Designing a minibinder against the HTH-type transcriptional regulator AdhR

This site on AdhR asks one small protein to satisfy two opposite charges. A largely helical surface carries an acidic stretch of glutamates and aspartates, a basic patch of arginines, and exposed hydrophobic side chains among them. A binder has to cover the nonpolar surface without stranding the charged groups nearby.

Target sequence: MTIKEVSERFDLSADTLRYYERIGLIPRVPRNKSGVRDYDEESCQWVQLIKCMRKAGVQIEALIEYVALYRQGDDTVDARRDILAEQRNRLIERMEDMQAALERLNGKIERYDQGLMRSSSGQ

Starting binder, 89 residues: QSLRSRLLIRKRVLGEIIPRFIRRLRRRKARRQARRGGRAPEVEEDDEDADEVGLTEEQSLEYDRKPIPILRNLIRMRRRVGRMIRALQ

The predicted pose of the binder on its target:
Amino acid sequence: MTIKEVSERFDLSADTLRYYERIGLIPRVPRNKSGVRDYDEESCQWVQLIKCMRKAGVQIEALIEYVALYRQGDDTVDARRDILAEQRNRLIERMEDMQAALERLNGKIERYDQGLMRSSSGQ
Amino acid sequence: QSLRSRLLIRKRVLGEIIPRFIRRLRRRKARRQARRGGRAPEVEEDDEDADEVGLTEEQSLEYDRKPIPILRNLIRMRRRVGRMIRALQ
């Protein structure tokens, strides 16, 4: 696939795709005989993975390290797992904080629905 | 593989990433200076021209970080891994 086709498929600008490759967020994309980027299935799988992980709030630097370790082969499998586990733990902590905030918000809404905020100071 | 061995691998790889990242930033600057001489290739050099434009404010928000903060955080990560290794001794 051309960079234009990948850009349309994944809703990422071509400038963003080139940037991802330049900073090591995705592995080097193969070039064809004309020297044009030719995204193979592996390259597209990386683009999808990185897009999803960034949306979930995985740290960009953790993904750069992960990609670099992946490129060095099977000796790094356990180290790659450790990076993902660190990011999982960060995500769990953020989800717990969001859950607590949601519960507080729901409680405030419920008091308004019951009419209790008309005569009291809220927090 | 032991925790210490895994951390040593990470420290080594981070130590390889950081100089490469610096070199790529320097190459981008050098290419921008060279191209200001008026050449505008239409084909594969357009991929390299993206390095000159930089991210817009909107793209930066969507995809997070400009290169200098990323480099700083990579250096911090390598230092953190080093501290973790020393704590296991």
């Amino acid at each position: 696939m051309t960079i234009k086709e990948v850009s349309e498929r994944f809703d990422l600008s071509a400038d963003t795709l080139r940037y991802y490759e330049r900073i090591g967020l995705i592995p080097r994309v193969p070039r064809n005989k004309s020297g044009v980027r030719d995204y193979d299935e592996e390259s597209c799988q990386w683009v999808q993975l990185i897009k999803c992980m960034r949306k979930a709030g995985v740290q960009i630097e953790a993904l750069i390290e992960y990609v670099a370790l992946y490129r060095q082969g099977d000796d790094t499998v356990d180290a790659r797992r450790d990076i993902l586990a660190e990011q999982r733990n960060r995500l769990i902590e953020r989800m717990e904080d969001m859950q607590a905030a949601l519960e507080r918000l729901n409680g405030k809404i419920e008091r308004y629905d019951q009419g209790l905020m008309r005569s009291s100071s809220g927090q | 593989q032991s925790l210490r061995s895994r951390l040593l691998i990470r420290k080594r790889v981070l130590g390889e990433i950081i100089p490469r990242f610096i070199r790529r930033l320097r190459r981008r600057k050098a290419r921008r200076q060279a191209r200001r001489g008026g050449r505008a290739p239409e084909v594969e050099e357009d991929d390299e021209d993206a390095d000159e434009v930089g991210l817009t404010e909107e793209q930066s928000l969507e995809y997070d970080r400009k290169p200098i903060p990323i480099l700083r955080n990579l250096i911090r990560m390598r230092r953190r891994v080093g501290r973790m290794i020393r704590a296991l001794q």

Structures and binding effects alike are computed rather than measured, with each verdict resting on how a structure prediction model rates the interface.

At the start, binder helix 1 runs along target residues from I64 to E86 and also reaches target R22 and I23. Helix 2 meets target R18, while helix 3 spans target Y19, I60, E61 and E86. Every mutation is made in the binder, on the current lead.

1. With E44->D, N73->R and A87->R, the modelled complex seems just as tightly bound. In helix 3, R73 replaces a hydrogen bond to target E61 with a salt bridge, while positions 44 and 87 make no lasting contact before or after. An exposed ion pair may be worth little more than the bond it displaces. The starting design remains the current lead.

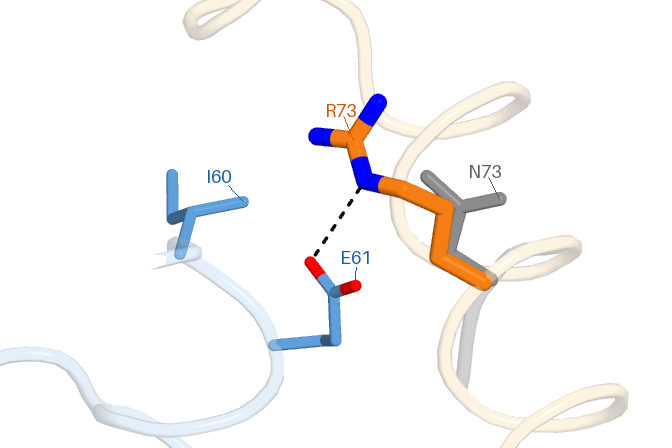
N73->R beside target I60 and E61, with the old side chain gray, the new one orange and target residues blue. Dashes in these pictures mark polar contacts in a single prediction; the description keeps to bonds found in a majority of the models.

2. According to the prediction, the L14->A candidate binds far worse than the current lead. L14, in helix 1, rests against target E65, and with alanine the model cannot place the binder reliably. Leucine probably supplies needed bulk against the glutamate's carbon chain, and may also support the binder's fold.

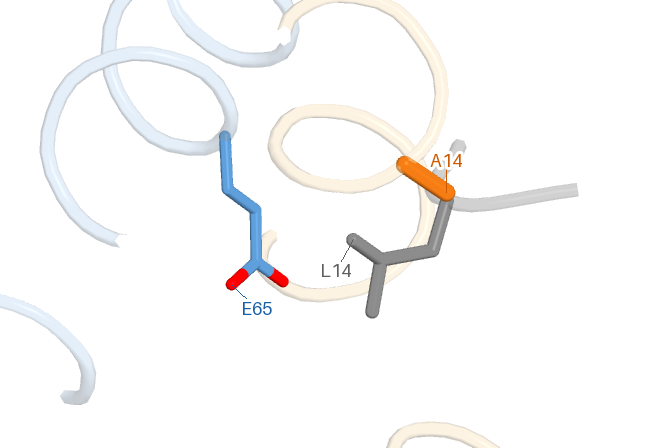
L14->A near target E65, with the candidate laid onto the earlier pose.

3. I'd call Y63->F a heavy loser for predicted binding. Y63, in helix 3, lies against target T16 and Y20, and the candidate has no dependable binding mode. Only a hydroxyl is removed, and it has no evident hydrogen bond to the target in the starting pose, so the contacts do not explain so large a loss.

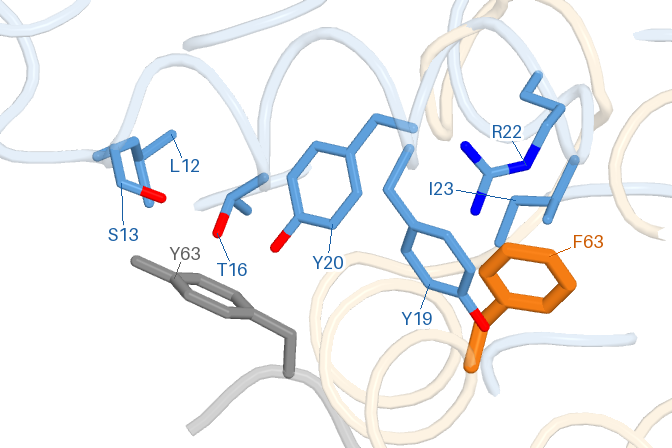
Y63->F near target T16, Y19 and Y20, overlaid on the earlier pose.

4. Seemingly, the F21->R candidate's computed affinity matches that of the current lead. F21, in helix 1, covers target I23. Arginine keeps that contact and adds a hydrogen bond to the I23 backbone, while binder I17 loses touch with target I64. Gain and loss may cancel, and F21 stays.

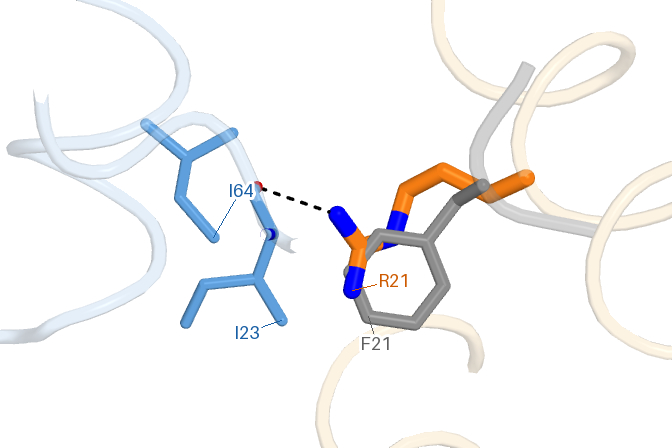
F21->R beside target I23 and I64.

5. With R10->Q, the predicted complex seems far more loosely bound. From helix 1, R10 forms salt bridges with target E65 and E86 and lies across target A79 and I83. Glutamine is shorter and uncharged, and the binder's placement becomes uncertain. Spanning those acids plausibly takes both reach and positive charge.

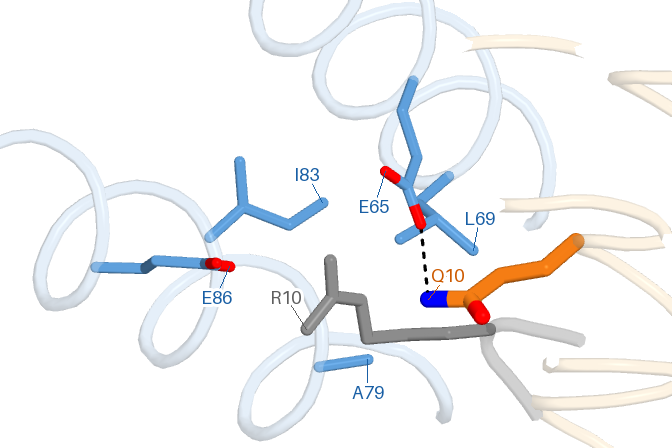
R10->Q among target E65, A79, I83 and E86.

6. The candidate with R10->L, R24->E and D64->E is predicted to bind far worse than the current lead. No reliable pose emerges. Leucine cannot make R10's salt bridges, glutamate cannot donate R24's hydrogen bond to the target R22 backbone, and lengthening D64 could disturb its pairing with target R54. Candidate 5 makes position 10 a suspect, but the effects are not separated.

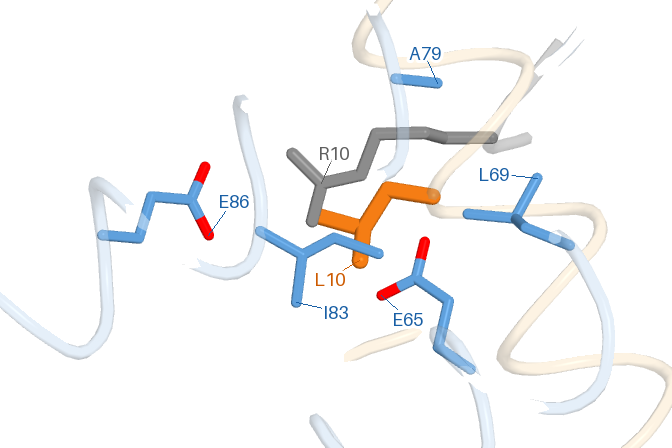
R10->L near target E65, I83 and E86, superposed on the earlier pose.

7. I'd call R12->H, I17->K and E44->R a clear losing combination, with far weaker predicted binding. In the current lead, R12 hydrogen-bonds to target Q72, I17 nestles against target I64 and A68, and loop residue E44 is free of the target. The candidate does not dock convincingly. A lysine charge on that hydrophobic patch is a plausible cause, though histidine's shorter reach could contribute.

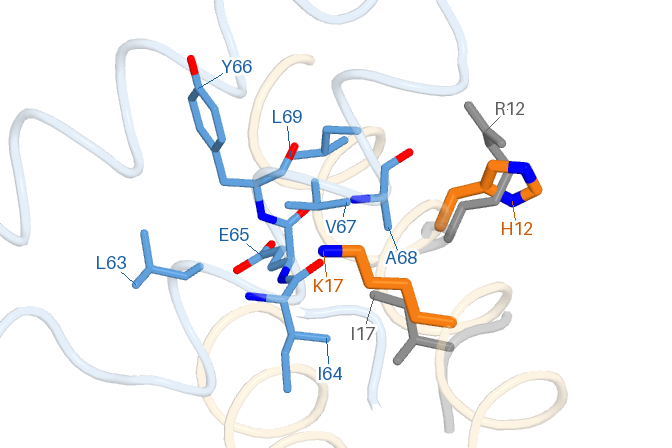
I17->K and R12->H near target I64, A68 and L69, laid onto the earlier pose.

8. With L14->H, Q59->E and M77->E, computed affinity appears much lower than the current lead's. L14 and M77 both lean on target E65, M77 also meets target E61, and Q59 only grazes target S13 and D15. The model finds no settled arrangement. Making the nonpolar contacts polar and adding acids beside target acids could each be costly.

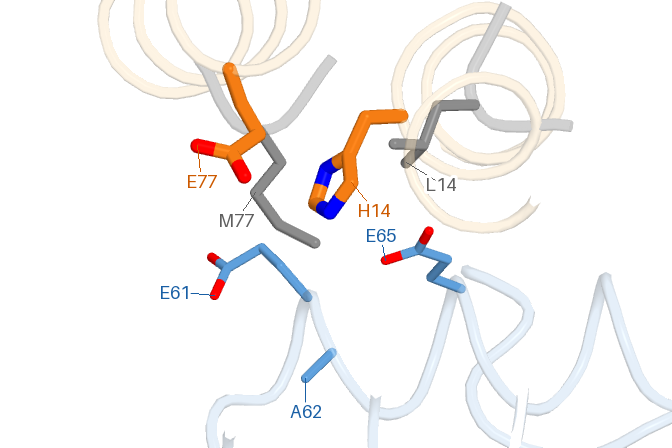
M77->E and L14->H near target E61, A62 and E65, overlaid on the earlier pose.

9. With P67->R, the modelled complex seems more tightly bound. P67, in helix 3, only brushes target Y19, whereas arginine reaches target I23 and the pose shifts. Binder D47 gains salt bridges to target R28 and R31, E48 meets target R22, and R20 moves clear of the like-charged target R71. Binder Y63 loses target T16, and R65 loses its backbone hydrogen bond to target Y19. The benefit may come from this resettling, or from relieving a helix of proline, as much as from arginine itself. This becomes the current lead.

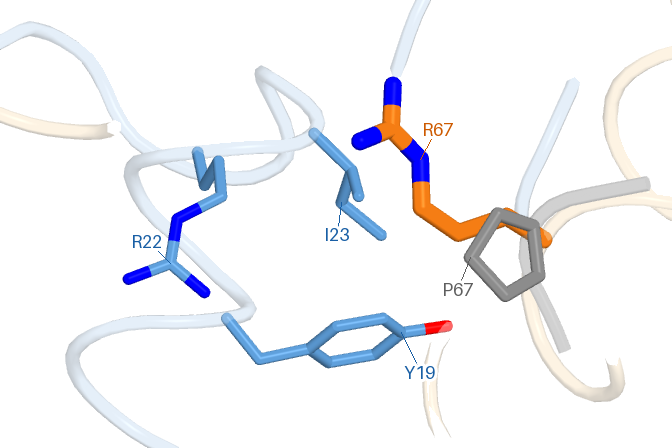
P67->R beside target Y19, R22 and I23.

10. According to the prediction, the D47->E candidate binds no differently from the current lead. The longer acid in helix 2 keeps the salt bridge to target R28 but gives up target R31, and binder E48 leaves target R22. Either acid seems adequate here, and D47 stays for now.

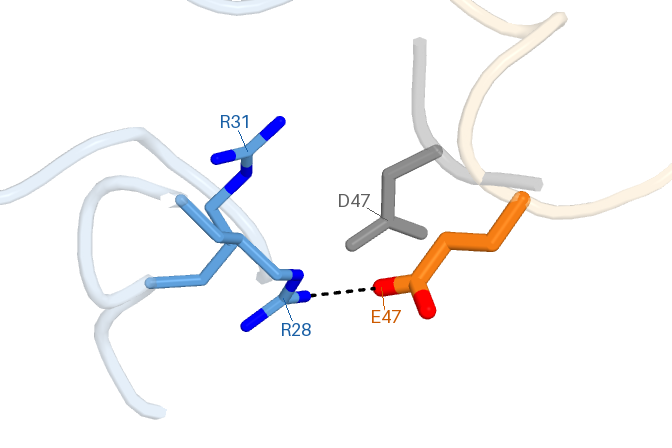
D47->E beside target R28 and R31.

11. I'd call E16->D neutral for predicted binding. E16, in helix 1, hydrogen-bonds to target Q72, and the shorter aspartate makes no persistent contact. That bond appears dispensable, perhaps because water serves as well. The current lead is unchanged.

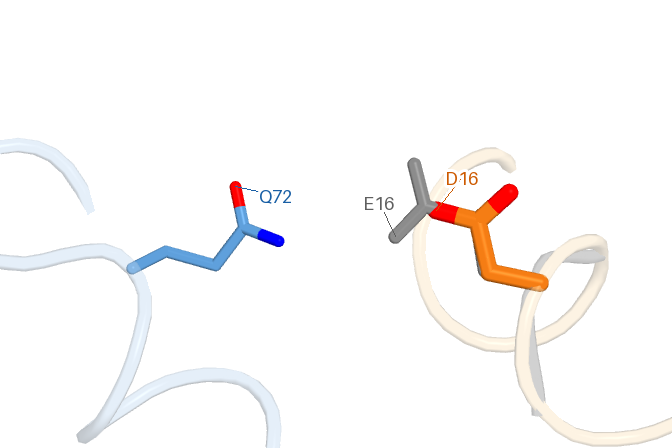
E16->D beside target Q72.

12. Seemingly, R10->K, E52->D and Y63->W together leave predicted affinity far below the current lead's. K10 keeps the salt bridge to target E65 but loses target E86, A79 and I83. D52 scarcely reaches target R22, which E52 paired with. Y63, hydrogen-bonded to target R22 in the shifted pose, gives way to a tryptophan against target R18. Preserving charge or aromaticity evidently does not preserve these contacts, though no single mutation can be blamed.

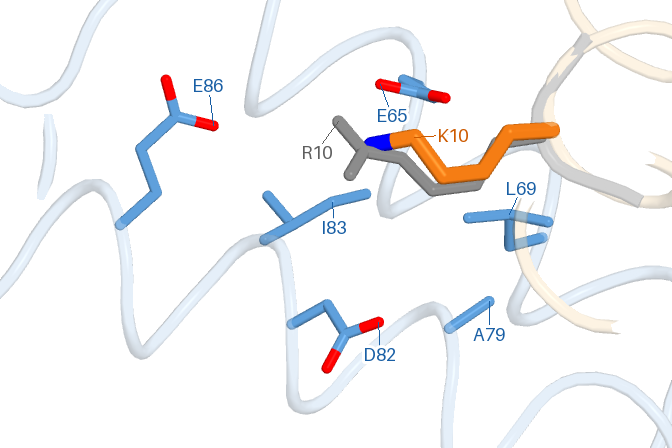
R10->K among target E65, A79, I83 and E86.

13. With V13->Y, the computed complex seems far more loosely bound. V13, in helix 1, fits against target A68, L69 and Q72, and the tyrosine candidate has no trustworthy pose. The ring is probably too large for this close approach between helices.

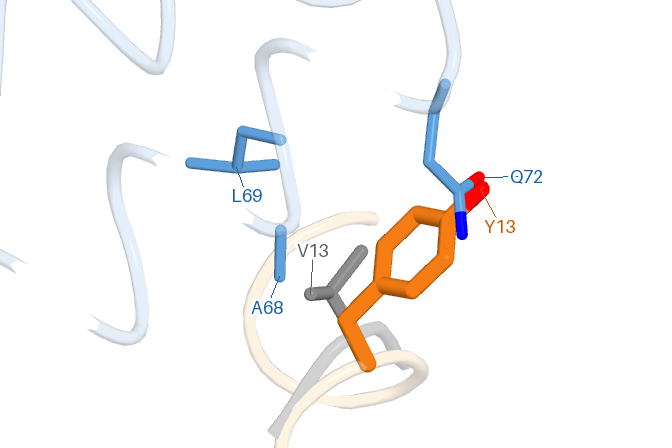
V13->Y near target A68, L69 and Q72, superposed on the earlier pose.

14. The R10->Y candidate is predicted to bind far worse than the current lead. The model again fails to seat the binder with confidence. Tyrosine could cover target A79 and I83, but it has no positive charge for target E65 and E86, which suggests that bulk alone is insufficient.

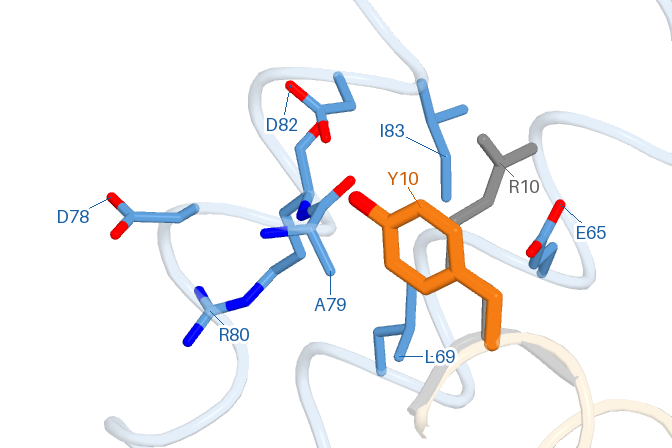
R10->Y near target E65, A79 and I83, laid onto the earlier pose.

15. I'd call D47->E, A50->E and M84->Q a winner for predicted binding. In helix 2, position 50 goes from no lasting contact to salt bridges with target R22, R31 and R37. E47 holds target R28 but not R31, and position 84 stays off the target. Binder K66 gains target Y19, while E52 and Y63 lose contacts with target R22. Since D47->E alone was neutral, the new acid in the basic patch is a likely contributor, though it is not tested by itself. All three mutations enter the current lead.

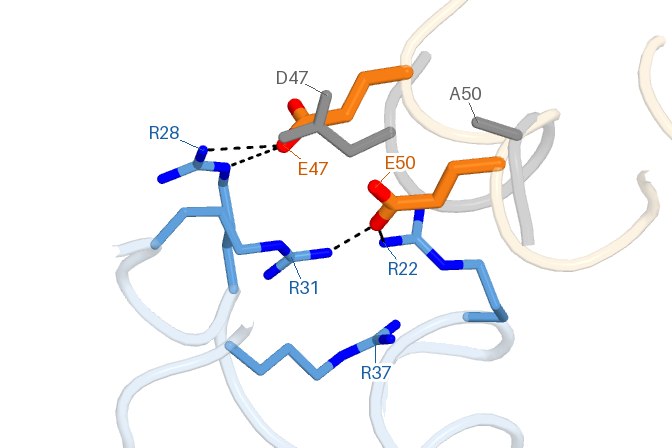
D47->E and A50->E among target R22, R28, R31 and R37.

16. With E50->A, L55->F and R67->D, predicted affinity appears higher than the current lead's. Alanine gives up the salt bridges just gained, but binder E52 pairs with target R22 again. Loop position 55, previously clear of the target, now skims R22. D67 hydrogen-bonds to target Y19, where arginine lay against Y19 and I23. Neither E50 nor R67 is therefore essential, and neighbouring acids may be able to stand in for one another. The credit cannot be divided, and this candidate becomes the current lead.

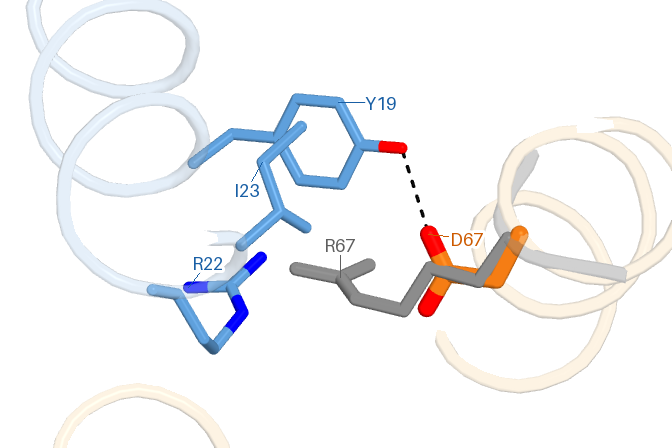
R67->D beside target Y19, R22 and I23.

17. With R6->K, R10->L and I17->A, the modelled complex seems more loosely bound. K6 keeps the salt bridge to target D82 and the contact with D78, but loses A79. L10 merely rests on target E65, without arginine's ion pairs, and A17 falls short of target I64 and A68. Helix 1 is thinned at every mutated position, so the cost may be shared.

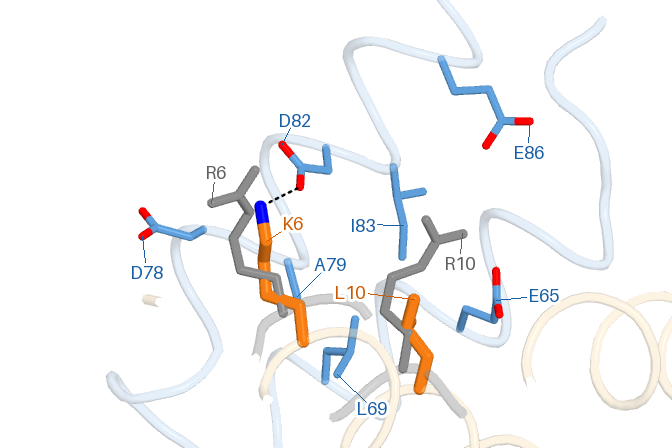
R10->L and R6->K near target E65, D78, D82 and E86.

18. According to the prediction, the candidate with R10->Y, R24->M and F55->D binds far worse than the current lead. Y10 does fit here, touching target E65, L69, A79 and I83 and hydrogen-bonding to the A79 backbone, but the salt bridges are gone. M24 trades the bond to the target R22 backbone for contact with target I23, and D55 makes no stable contact. Binder D51 also loses its pairing with target R22. Together with candidate 14, this suggests that packing cannot replace R10's charge.

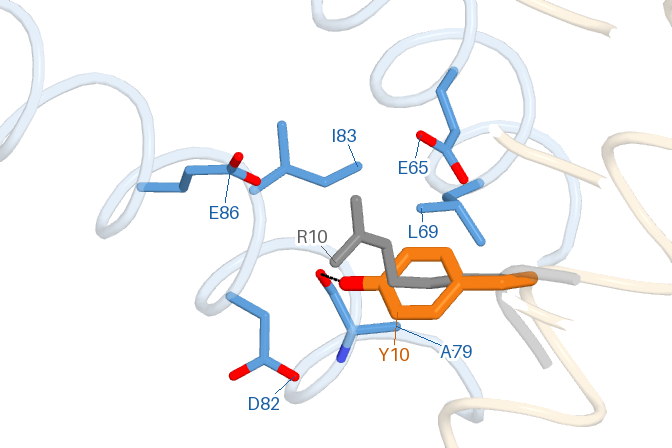
R10->Y among target E65, L69, A79, I83 and E86.

19. I'd call I9->T, L14->M and I70->M neutral for predicted binding. Position 9 remains marginal near target L69 and T76, and M14 keeps leucine's contact with target E65. M70 extends from target I60 to I23, E61 and I64, while binder M77 loses target E65. Methionine seems an acceptable hydrophobe at these positions, but the wider contact brings no net gain, so the current lead stands.

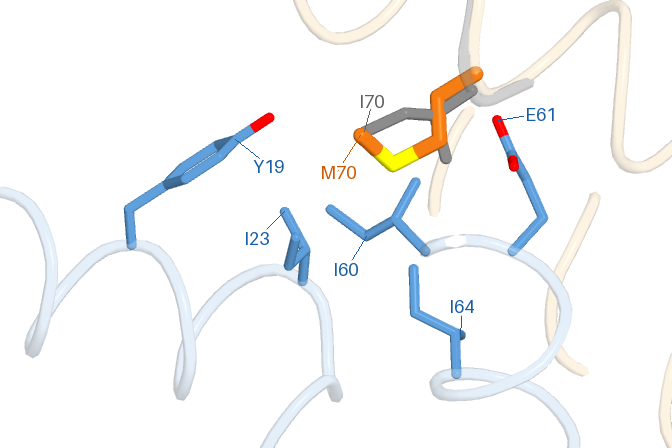
I70->M among target I23, I60, E61 and I64.

The best design overall is candidate 16, predicted to bind far better than the start, with a confidently modelled interface. It carries D47->E, L55->F, P67->D and M84->Q.

Final sequence: QSLRSRLLIRKRVLGEIIPRFIRRLRRRKARRQARRGGRAPEVEEDEEDADEVGFTEEQSLEYDRKDIPILRNLIRMRRRVGRQIRALQ

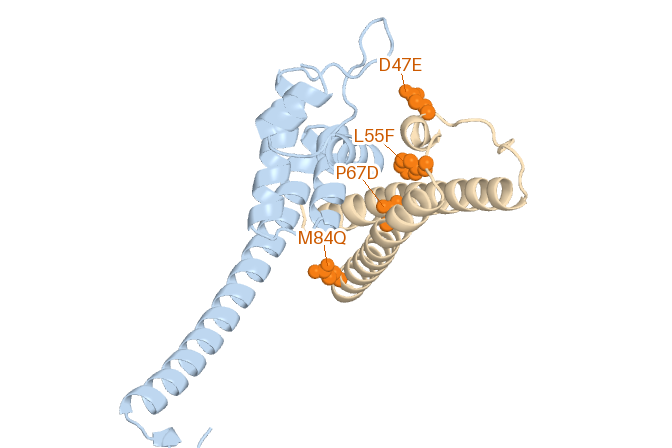
The final complex, with the target pale blue, the binder pale orange and side chains that differ from the start as orange spheres.

On the target's acidic stretch, the predictions favor arginines. Binder R10 has the strongest support: it links target E65 and E86 while covering A79 and I83, and every candidate replacing it is predicted to bind more weakly. Binder R6 and R80 add pairings with target D82 and E86. Beside these, the predictions favor a compact V13 against target A68 and L69, leucine or methionine at 14 against target E65, and probably a hydrophobic I17 against target I64 and A68.

On the basic patch, they favor acids from helix 2, with binder E47, D51 and E52 serving target R28, R37 and R22, although the exact pairings seem flexible. Near target Y19, they favor a replacement for proline at binder position 67, with aspartate in the best design, and keeping Y63, whose hydroxyl is tested only in the starting pose.

The changes to avoid are losing arginine at binder position 10, a large ring at 13, alanine at 14 and, less certainly, charges in place of I17 or M77. Adjusting the outer contacts at 16, 21 and 73 is expected to do little.